# Mutations in a nanobody directed at nitrogen regulation protein C

## The starting design

The starting design is a nanobody (VHH) modelled against nitrogen regulation protein C from Alcaligenaceae, possibly a single domain of it. All structures are computed, and each effect on binding is a judgement drawn from the predicted interface, with nothing measured.

Target: MKTNSFNKKQATEKHVKANKADEENKLTNKNRPFTMDLMTNREREIFLLIKKGLTSKECAIALDLSVRTVEVHRTNLIQKYNVKNIVELVFRINQEERIKNKHP

Starting nanobody: QVQLVESGGGLVQAGGSLRLSCVVSGSYSRPLNTGWYRQAPGKQRELVAAINVVGLERYVDSVKGRFTISKDNAKKTVYLQMNSLKPEDTADYFCNLKIGGPGDREVWGQGTQVTVSS

Here is the predicted structure of the unmutated complex.
């Protein structure tokens, strides 16, 4: 066995697997499908209200939550989908829905 | 300006059904949440069911599976279908509307009595 070459290849493969898991985790986070299926129930509820143009305060009233709780879920959505803001998320979700409707 | 008028209450035997109606009149914009609350003698007013601007429904646990909230936007009416009624459901039932925009805007109806005999 070519121990030095084999060990380097195995170490590279383990390093690649660990880095690949980290990159896949990172890429999965950055490349998540823009669908509402990945949202928690609460995130989905807040997202639907945001799409209607509601403020965080108005969302809180509509859901009987604190404004702080609503703002946490807004932040979680932005981070989950790695978007700049909620407007980008709405755009990308709508774009994905258009693609799905073309392939019923 | 905005008024809520409830109807459909009354006396009913346990196990029976009632349908409450709440007609919303007047001019308003940005409805955020509408629903039904109830208050039994000596108790605090509690949420029964609500439906918000995107159609999400909420129910207090004690009525889940028995009560259904719905709305007819064309008739400006919110309904509460109450099935499998229990004596514990005996209360005044109030319609509520929460409106967004400047200031706090919350509108209540005058209530309709539901009495469930055992």
């Amino acid at each position: 066995m070519k121990t030095n070459s084999f060990n380097k290849k195995q170490a590279t493969e383990k390093h690649v697997k660990a880095n690949k898991a980290d990159e896949e985790n990172k890429l999965t986070n950055k490349n998540r499908p823009f669908t509402m299926d990945l949202m928690t129930n609460r995130e989905r509820e807040i997202f639907l209200l945001i799409k209607k143009g509601l403020t965080s305060k108005e969302c809180a009233i509509a859901l009987d939550l604190s404004v702080r709780t609503v703002e946490v879920h807004r932040t979680n959505l932005i981070q989950k989908y790695n978007v700049k803001n909620i407007v980008e998320l709405v755009f990308r979700i709508n774009q994905e829905e258009r693609i799905k409707n073309k392939h019923p | 300006q905005v008024q809520l008028v409830e109807s459909g209450g009354g006396l009913v035997q346990a196990g029976g059904s009632l349908r409450l109606s709440c007609v919303v009149s007047g001019s308003y914009s940005r409805p955020l949440n509408t629903g039904w609350y109830r208050q039994a003698p000596g108790k605090q007013r509690e949420l029964v069911a609500a439906i918000n601007v995107v159609g999400l429904e909420r129910y207090v646990d004690s009525v889940k599976g028995r009560f259904t909230i719905s709305k007819d936007n064309a008739k400006k009416t919110v309904y509460l279908q109450m099935n499998s009624l229990k004596p514990e459901d005996t209360a005044d039932y109030f319609c509520n509307l929460k409106i967004g925009g400047p200031g706090d805007r919350e509108v209540w109806g005058q209530g309709t009595q539901v009495t469930v005999s055992s």

Numbering is sequential along each chain and follows no antibody scheme. The nanobody sits on a largely helical surface. Its CDR1 lies over target Leu54, Glu58, Ile61 and Ala62, while CDR2 reaches target Glu45, Leu48, Leu49, Lys52 and Asp64. In CDR3, binder Lys98 rests on target Ile61, and binder Gly101 makes a backbone hydrogen bond to target Glu58.

## The charged contacts and CDR1

The first mutant, R58N, replaces CDR2 Arg58, which forms a salt bridge with target Asp64. Predicted binding is essentially unchanged, and the starting design is retained. The asparagine finds no lasting partner, although binder Asn52 gains a hydrogen bond to the backbone of target Ala62. The salt bridge seems dispensable.

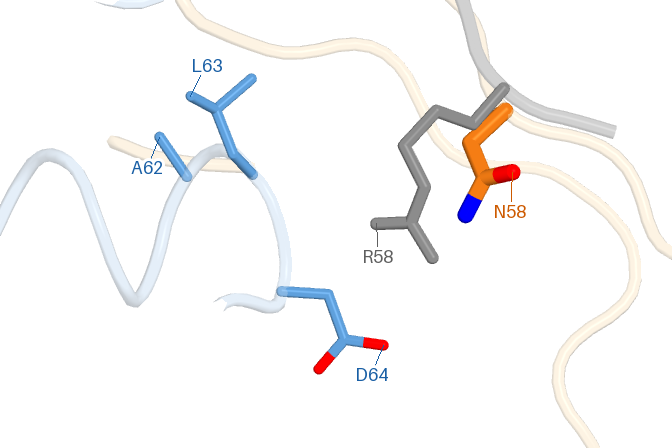
R58N near target Ala62, Leu63 and Asp64, with the old side chain in gray, the new in orange and target residues in blue. Here and below, any dashes link polar atoms that lie close in one sampled model; some don't hold up in repeat predictions, and the text doesn't count them.

R58W puts tryptophan in place of the same salt-bridging arginine. Computed binding goes down sharply, and the complex can no longer be modelled reliably. Since asparagine is tolerated, the bulky ring is a likelier cause than the lost charge.

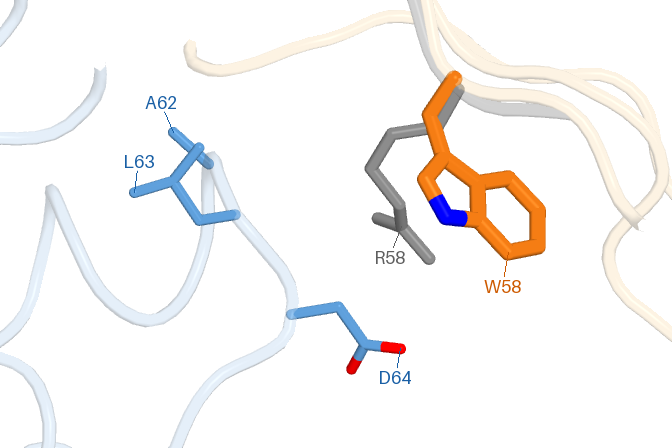
R58W, laid onto the earlier pose, beside target Ala62, Leu63 and Asp64.

In CDR3, K98Y exchanges the lysine resting on target Ile61 for tyrosine. Predicted affinity decreases, and the nanobody's position becomes uncertain. A rigid ring may fit this spot less readily than a flexible chain.

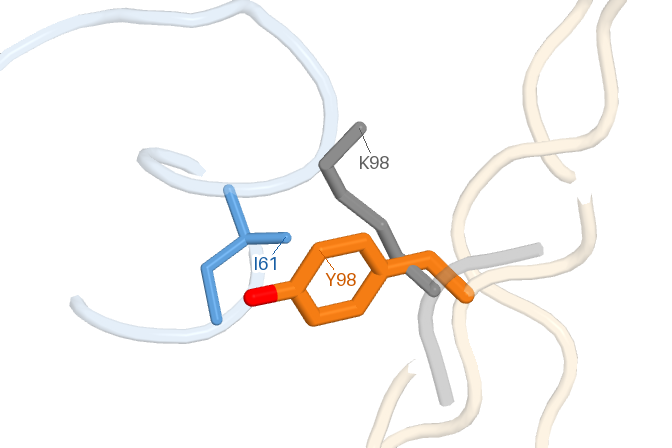
K98Y beside target Ile61.

R30Y alters CDR1 Arg30, the salt-bridge partner of target Glu58. Predicted binding is reduced. No dependable pose emerges, but losing a positive charge opposite the glutamate is a plausible reason.

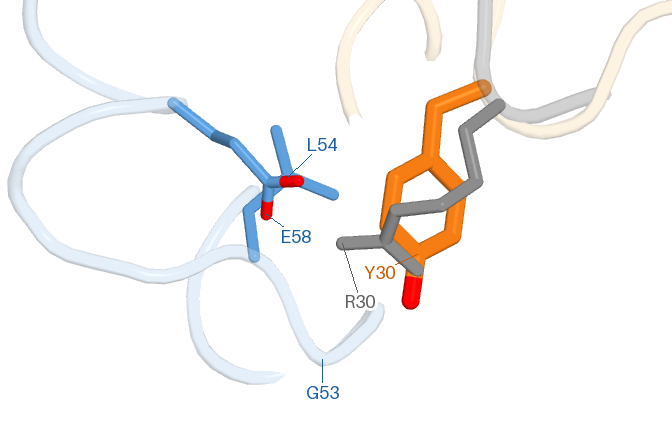
R30Y with target Gly53, Leu54 and Glu58.

L32P introduces proline at CDR1 Leu32, which nestles against target Leu54, Glu58 and Ile61. Predicted affinity decreases steeply, with no clear docking arrangement. Proline has less nonpolar reach and restricts the backbone, and either could matter.

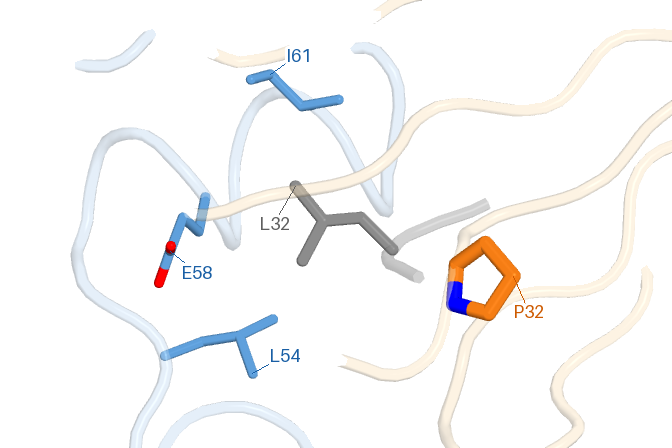
L32P, laid onto the earlier pose, with target Leu54, Glu58 and Ile61.

The next mutant combines R30K, at the arginine paired with target Glu58, and G103N, at a CDR3 glycine with no persistent target contact. Computed binding goes up, making this the best design so far, and both mutations are carried forward. Binder Lys30 keeps the salt bridge and also lies against target Glu58, while binder Asn103 makes no stable contact. The added packing may help, but neither mutation is tested alone.

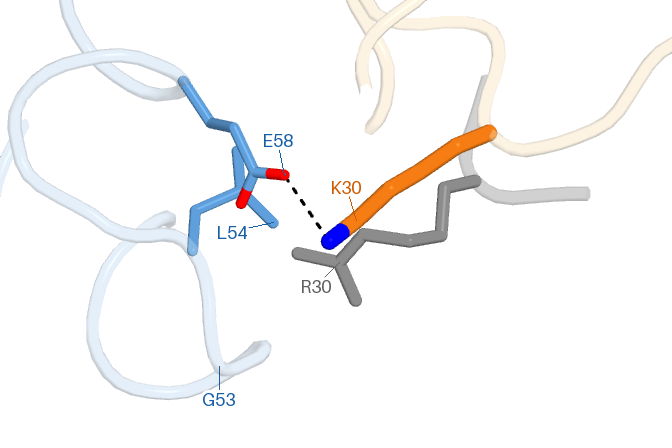
R30K with target Gly53, Leu54 and Glu58.

## Around target Leu54 and Asp64

V53S changes CDR2 Val53, which only grazes target Leu49, Lys52 and Leu54. Relative to the best design so far, predicted binding is reduced, and the pose is poorly defined. A small polar side chain may suit these greasy surroundings less well than valine.

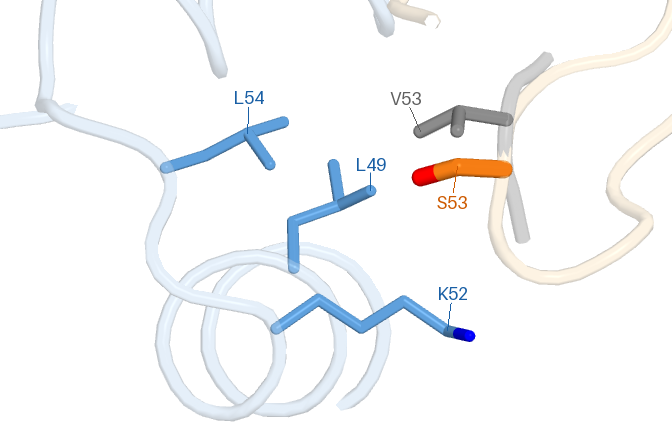
V53S near target Leu49, Lys52 and Leu54.

L32M returns to binder Leu32, now in contact with target Leu54, Glu58, Ile61 and Ala62. Computed binding goes down a long way, leaving no trustworthy model of the complex. Methionine is hydrophobic and similar in size, so leucine's branched shape probably matters.

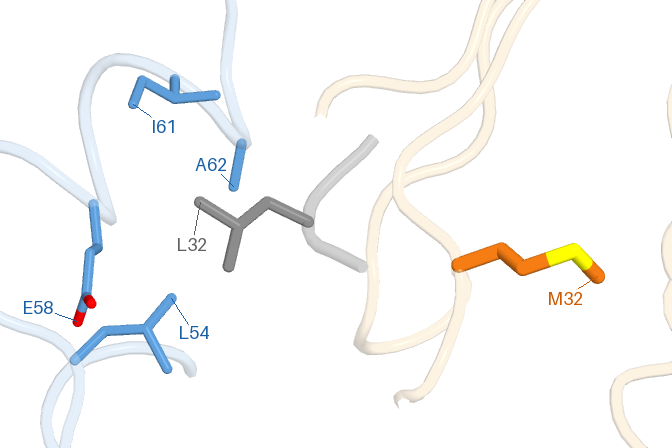
L32M, laid onto the earlier pose, with target Leu54, Glu58, Ile61 and Ala62.

L32T offers the same patch threonine instead of leucine. There is a large decrease in predicted affinity, and the placement is again uncertain. Threonine is shorter and partly polar, and the substitutions together suggest a close fit to leucine.

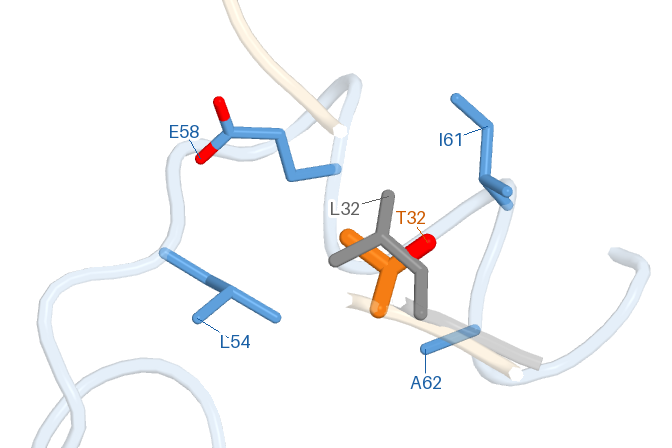
L32T with target Leu54, Glu58, Ile61 and Ala62.

R58H substitutes histidine for the binder arginine that pairs with target Asp64. Predicted binding is reduced, and the nanobody has no well-defined position. Together with tryptophan and asparagine, this suggests that the site tolerates a loss of charge better than an aromatic ring.

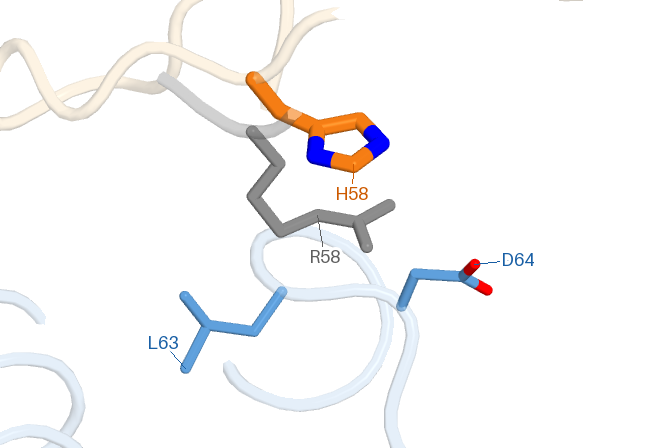
R58H beside target Leu63 and Asp64.

## The CDR2 and CDR3 contacts

V54W and L56V are made together in CDR2, where Val54 contacts target Leu49 and Lys52, and Leu56 lies against target Glu45. Computed binding goes down markedly, without a reliable pose. Tryptophan may crowd the helix, or valine may fall short of it, but their effects cannot be separated.

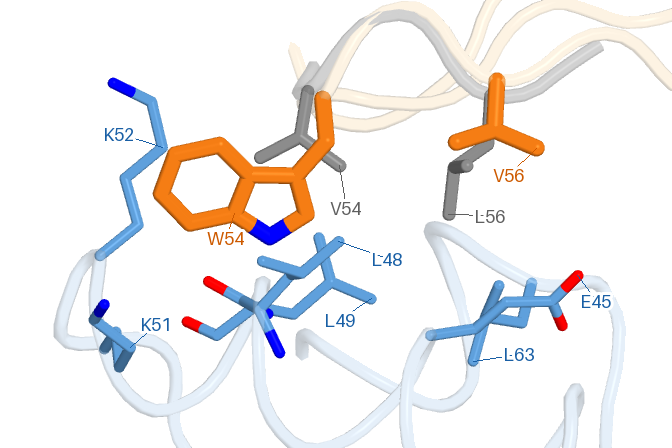
V54W and L56V, laid onto the earlier pose, with target Glu45, Leu48, Leu49, Lys51, Lys52 and Leu63.

N52Y replaces CDR2 Asn52, which touches target Ala62 and hydrogen-bonds to its backbone. Predicted binding is greatly reduced. The new contacts cannot be read with confidence, though the ring may simply be too large for the space.

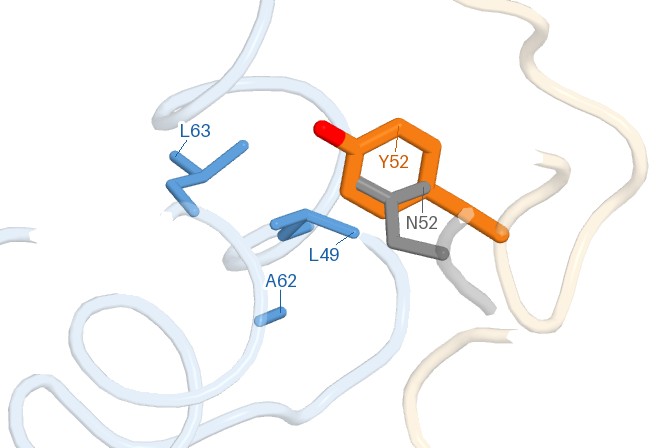
N52Y near target Leu49, Ala62 and Leu63.

V53A shortens the binder valine that brushes target Leu49, Lys52 and Leu54. Predicted affinity decreases. The alanine keeps faint contact with Leu49 and Lys52 but leaves Leu54, while binder Lys30 gains a hydrogen bond to the backbone of target Gly53. As serine also fares worse, valine's bulk may fill space or support the loop more than its light contacts imply.

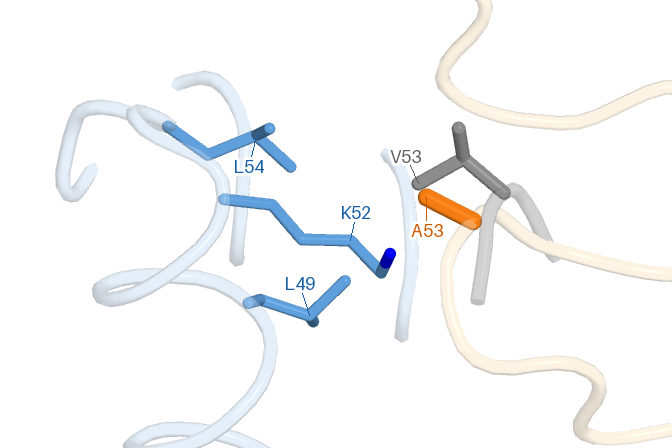
V53A near target Leu49, Lys52 and Leu54.

D104S changes CDR3 Asp104, which forms a salt bridge with target Lys57 and lies against target Ile61. Computed binding stays about level, and the mutation is not kept. The serine maintains neither contact, suggesting that the aspartate contributes little overall, perhaps because an exposed ion pair competes with water.

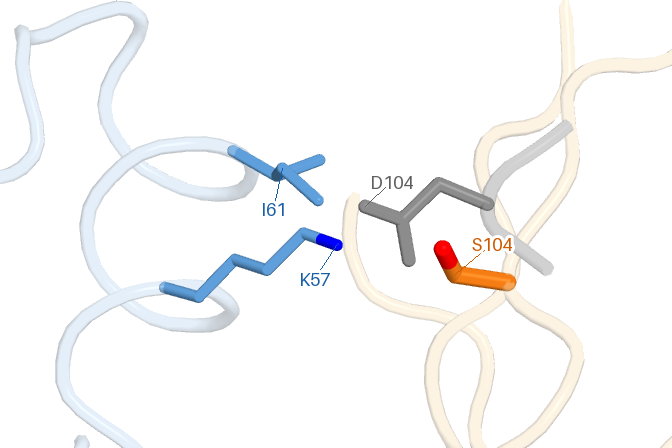
D104S beside target Lys57 and Ile61.

N52A trims the binder asparagine that touches and hydrogen-bonds to target Ala62. Computed binding goes down, and the pose is uncertain. Alanine can neither form that side-chain bond nor fill the same space, so it probably offers nothing in exchange.

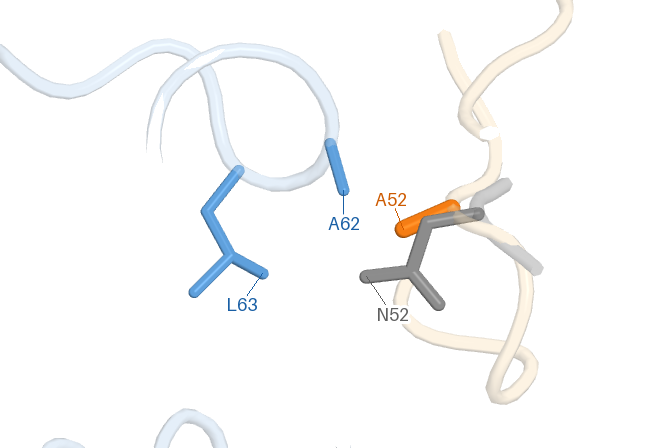
N52A beside target Ala62 and Leu63.

D104I places isoleucine at the binder aspartate next to target Lys57 and Ile61. Predicted affinity increases, and this mutant becomes the best design so far. The salt bridge is gone, but the isoleucine presses against target Ile61. Binder Lys30 also gains contact with target Leu54 and a hydrogen bond to the backbone of target Gly53. Because serine brings no gain, added hydrophobic surface is a likelier explanation than removal of the charge.

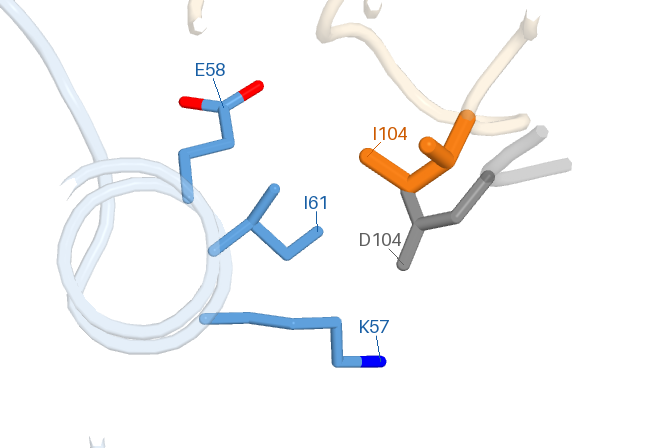
D104I with target Lys57, Glu58 and Ile61.

## Around target Ala62

N33A alters CDR1 Asn33, which in the best design so far touches target Ala62 and hydrogen-bonds to the backbone of target Ile61. Predicted binding is improved, and the mutation is carried forward. The alanine only skims target Ala62, while binder Ile104 gains contact with target Lys57. Removing a polar group may let the surfaces settle together, although the contacts do not clearly explain the gain.

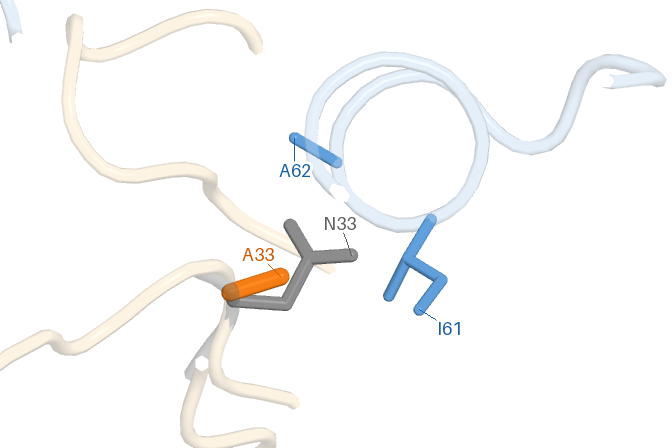
N33A beside target Ile61 and Ala62.

A33P swaps that alanine, lightly touching target Ala62, for proline. Computed binding goes down heavily, and no credible pose remains. Proline lacks a backbone NH and limits backbone angles, so it may distort the end of CDR1.

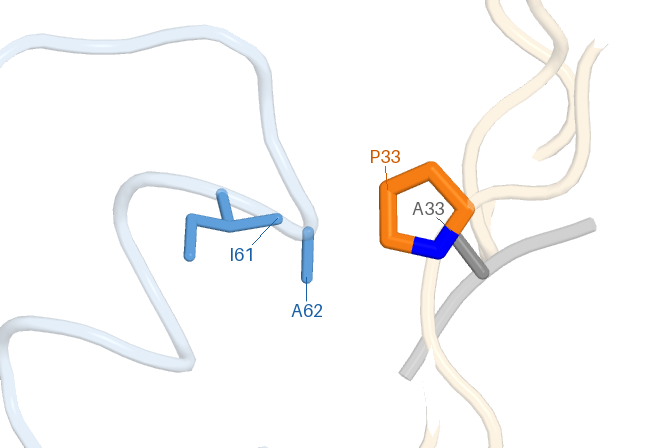
A33P beside target Ile61 and Ala62.

N52L puts leucine in place of binder Asn52, still touching target Ala62 and bonded to its backbone. Predicted affinity increases, and the mutation is kept. The leucine gives up the hydrogen bond and settles against target Glu45, Leu49 and Leu63. Binder Ala33 sits more firmly on target Ala62, and framework Tyr37 now touches and hydrogen-bonds to target Asp64. Meanwhile, binder Lys30 loses target Gly53 and Leu54, and binder Leu32 loses target Ile61. Leucine plausibly fills a nonpolar space for which alanine is too small and tyrosine too large.

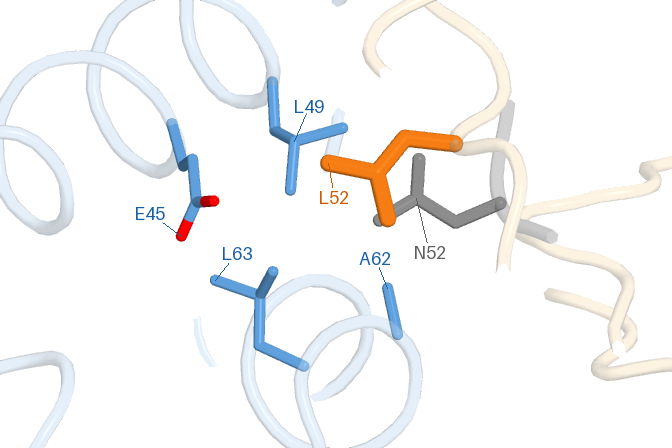
N52L with target Glu45, Leu49, Ala62 and Leu63.

## The whole interface

The best design overall carries R30K, N33A, N52L, G103N and D104I. Its predicted binding is greatly improved over the start, and its interface is modelled with confidence.

Final nanobody: QVQLVESGGGLVQAGGSLRLSCVVSGSYSKPLATGWYRQAPGKQRELVAAILVVGLERYVDSVKGRFTISKDNAKKTVYLQMNSLKPEDTADYFCNLKIGGPNIREVWGQGTQVTVSS

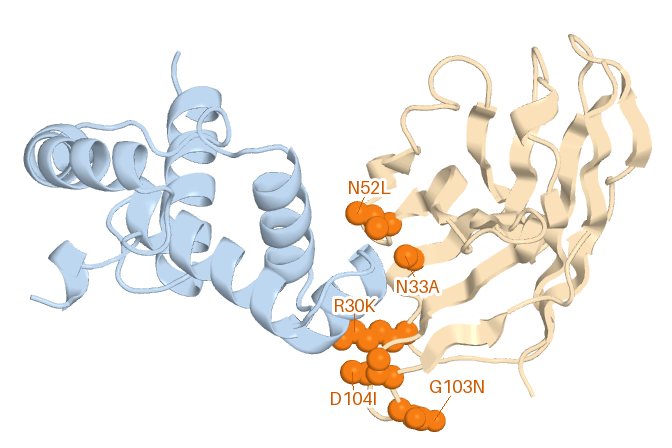
The final complex, with the target in pale blue, the binder in pale orange and side chains that differ from the start as orange spheres.

## What this target wants from a binder

The predictions favor closely fitted aliphatic side chains. Binder Leu32 covers target Leu54 and Glu58, binder Leu52 meets target Leu49 and Leu63, and binder Ile104 lies across target Lys57, Glu58 and Ile61. Alanine suits binder position 33, opposite target Ala62. Binder Val53, Val54 and Leu56 line the helix running from target Glu45 to Lys52, though the latter two are only tested jointly.

Among polar contacts, the models favor a positive side chain at binder position 30, facing target Glu58. They also retain binder Lys98, which finally contacts target Ile61 and Ala62 and pairs with target Asp64, alongside binder Tyr37. Other salt bridges appear optional, including the original one from binder Arg58, which ends up paired with target Glu45.

The predictions argue against aromatic rings at binder positions 30, 52, 58 and 98, proline at 32 or 33, and side chains as small as alanine at 52 or 53. At position 32, even methionine is a poor substitute for leucine.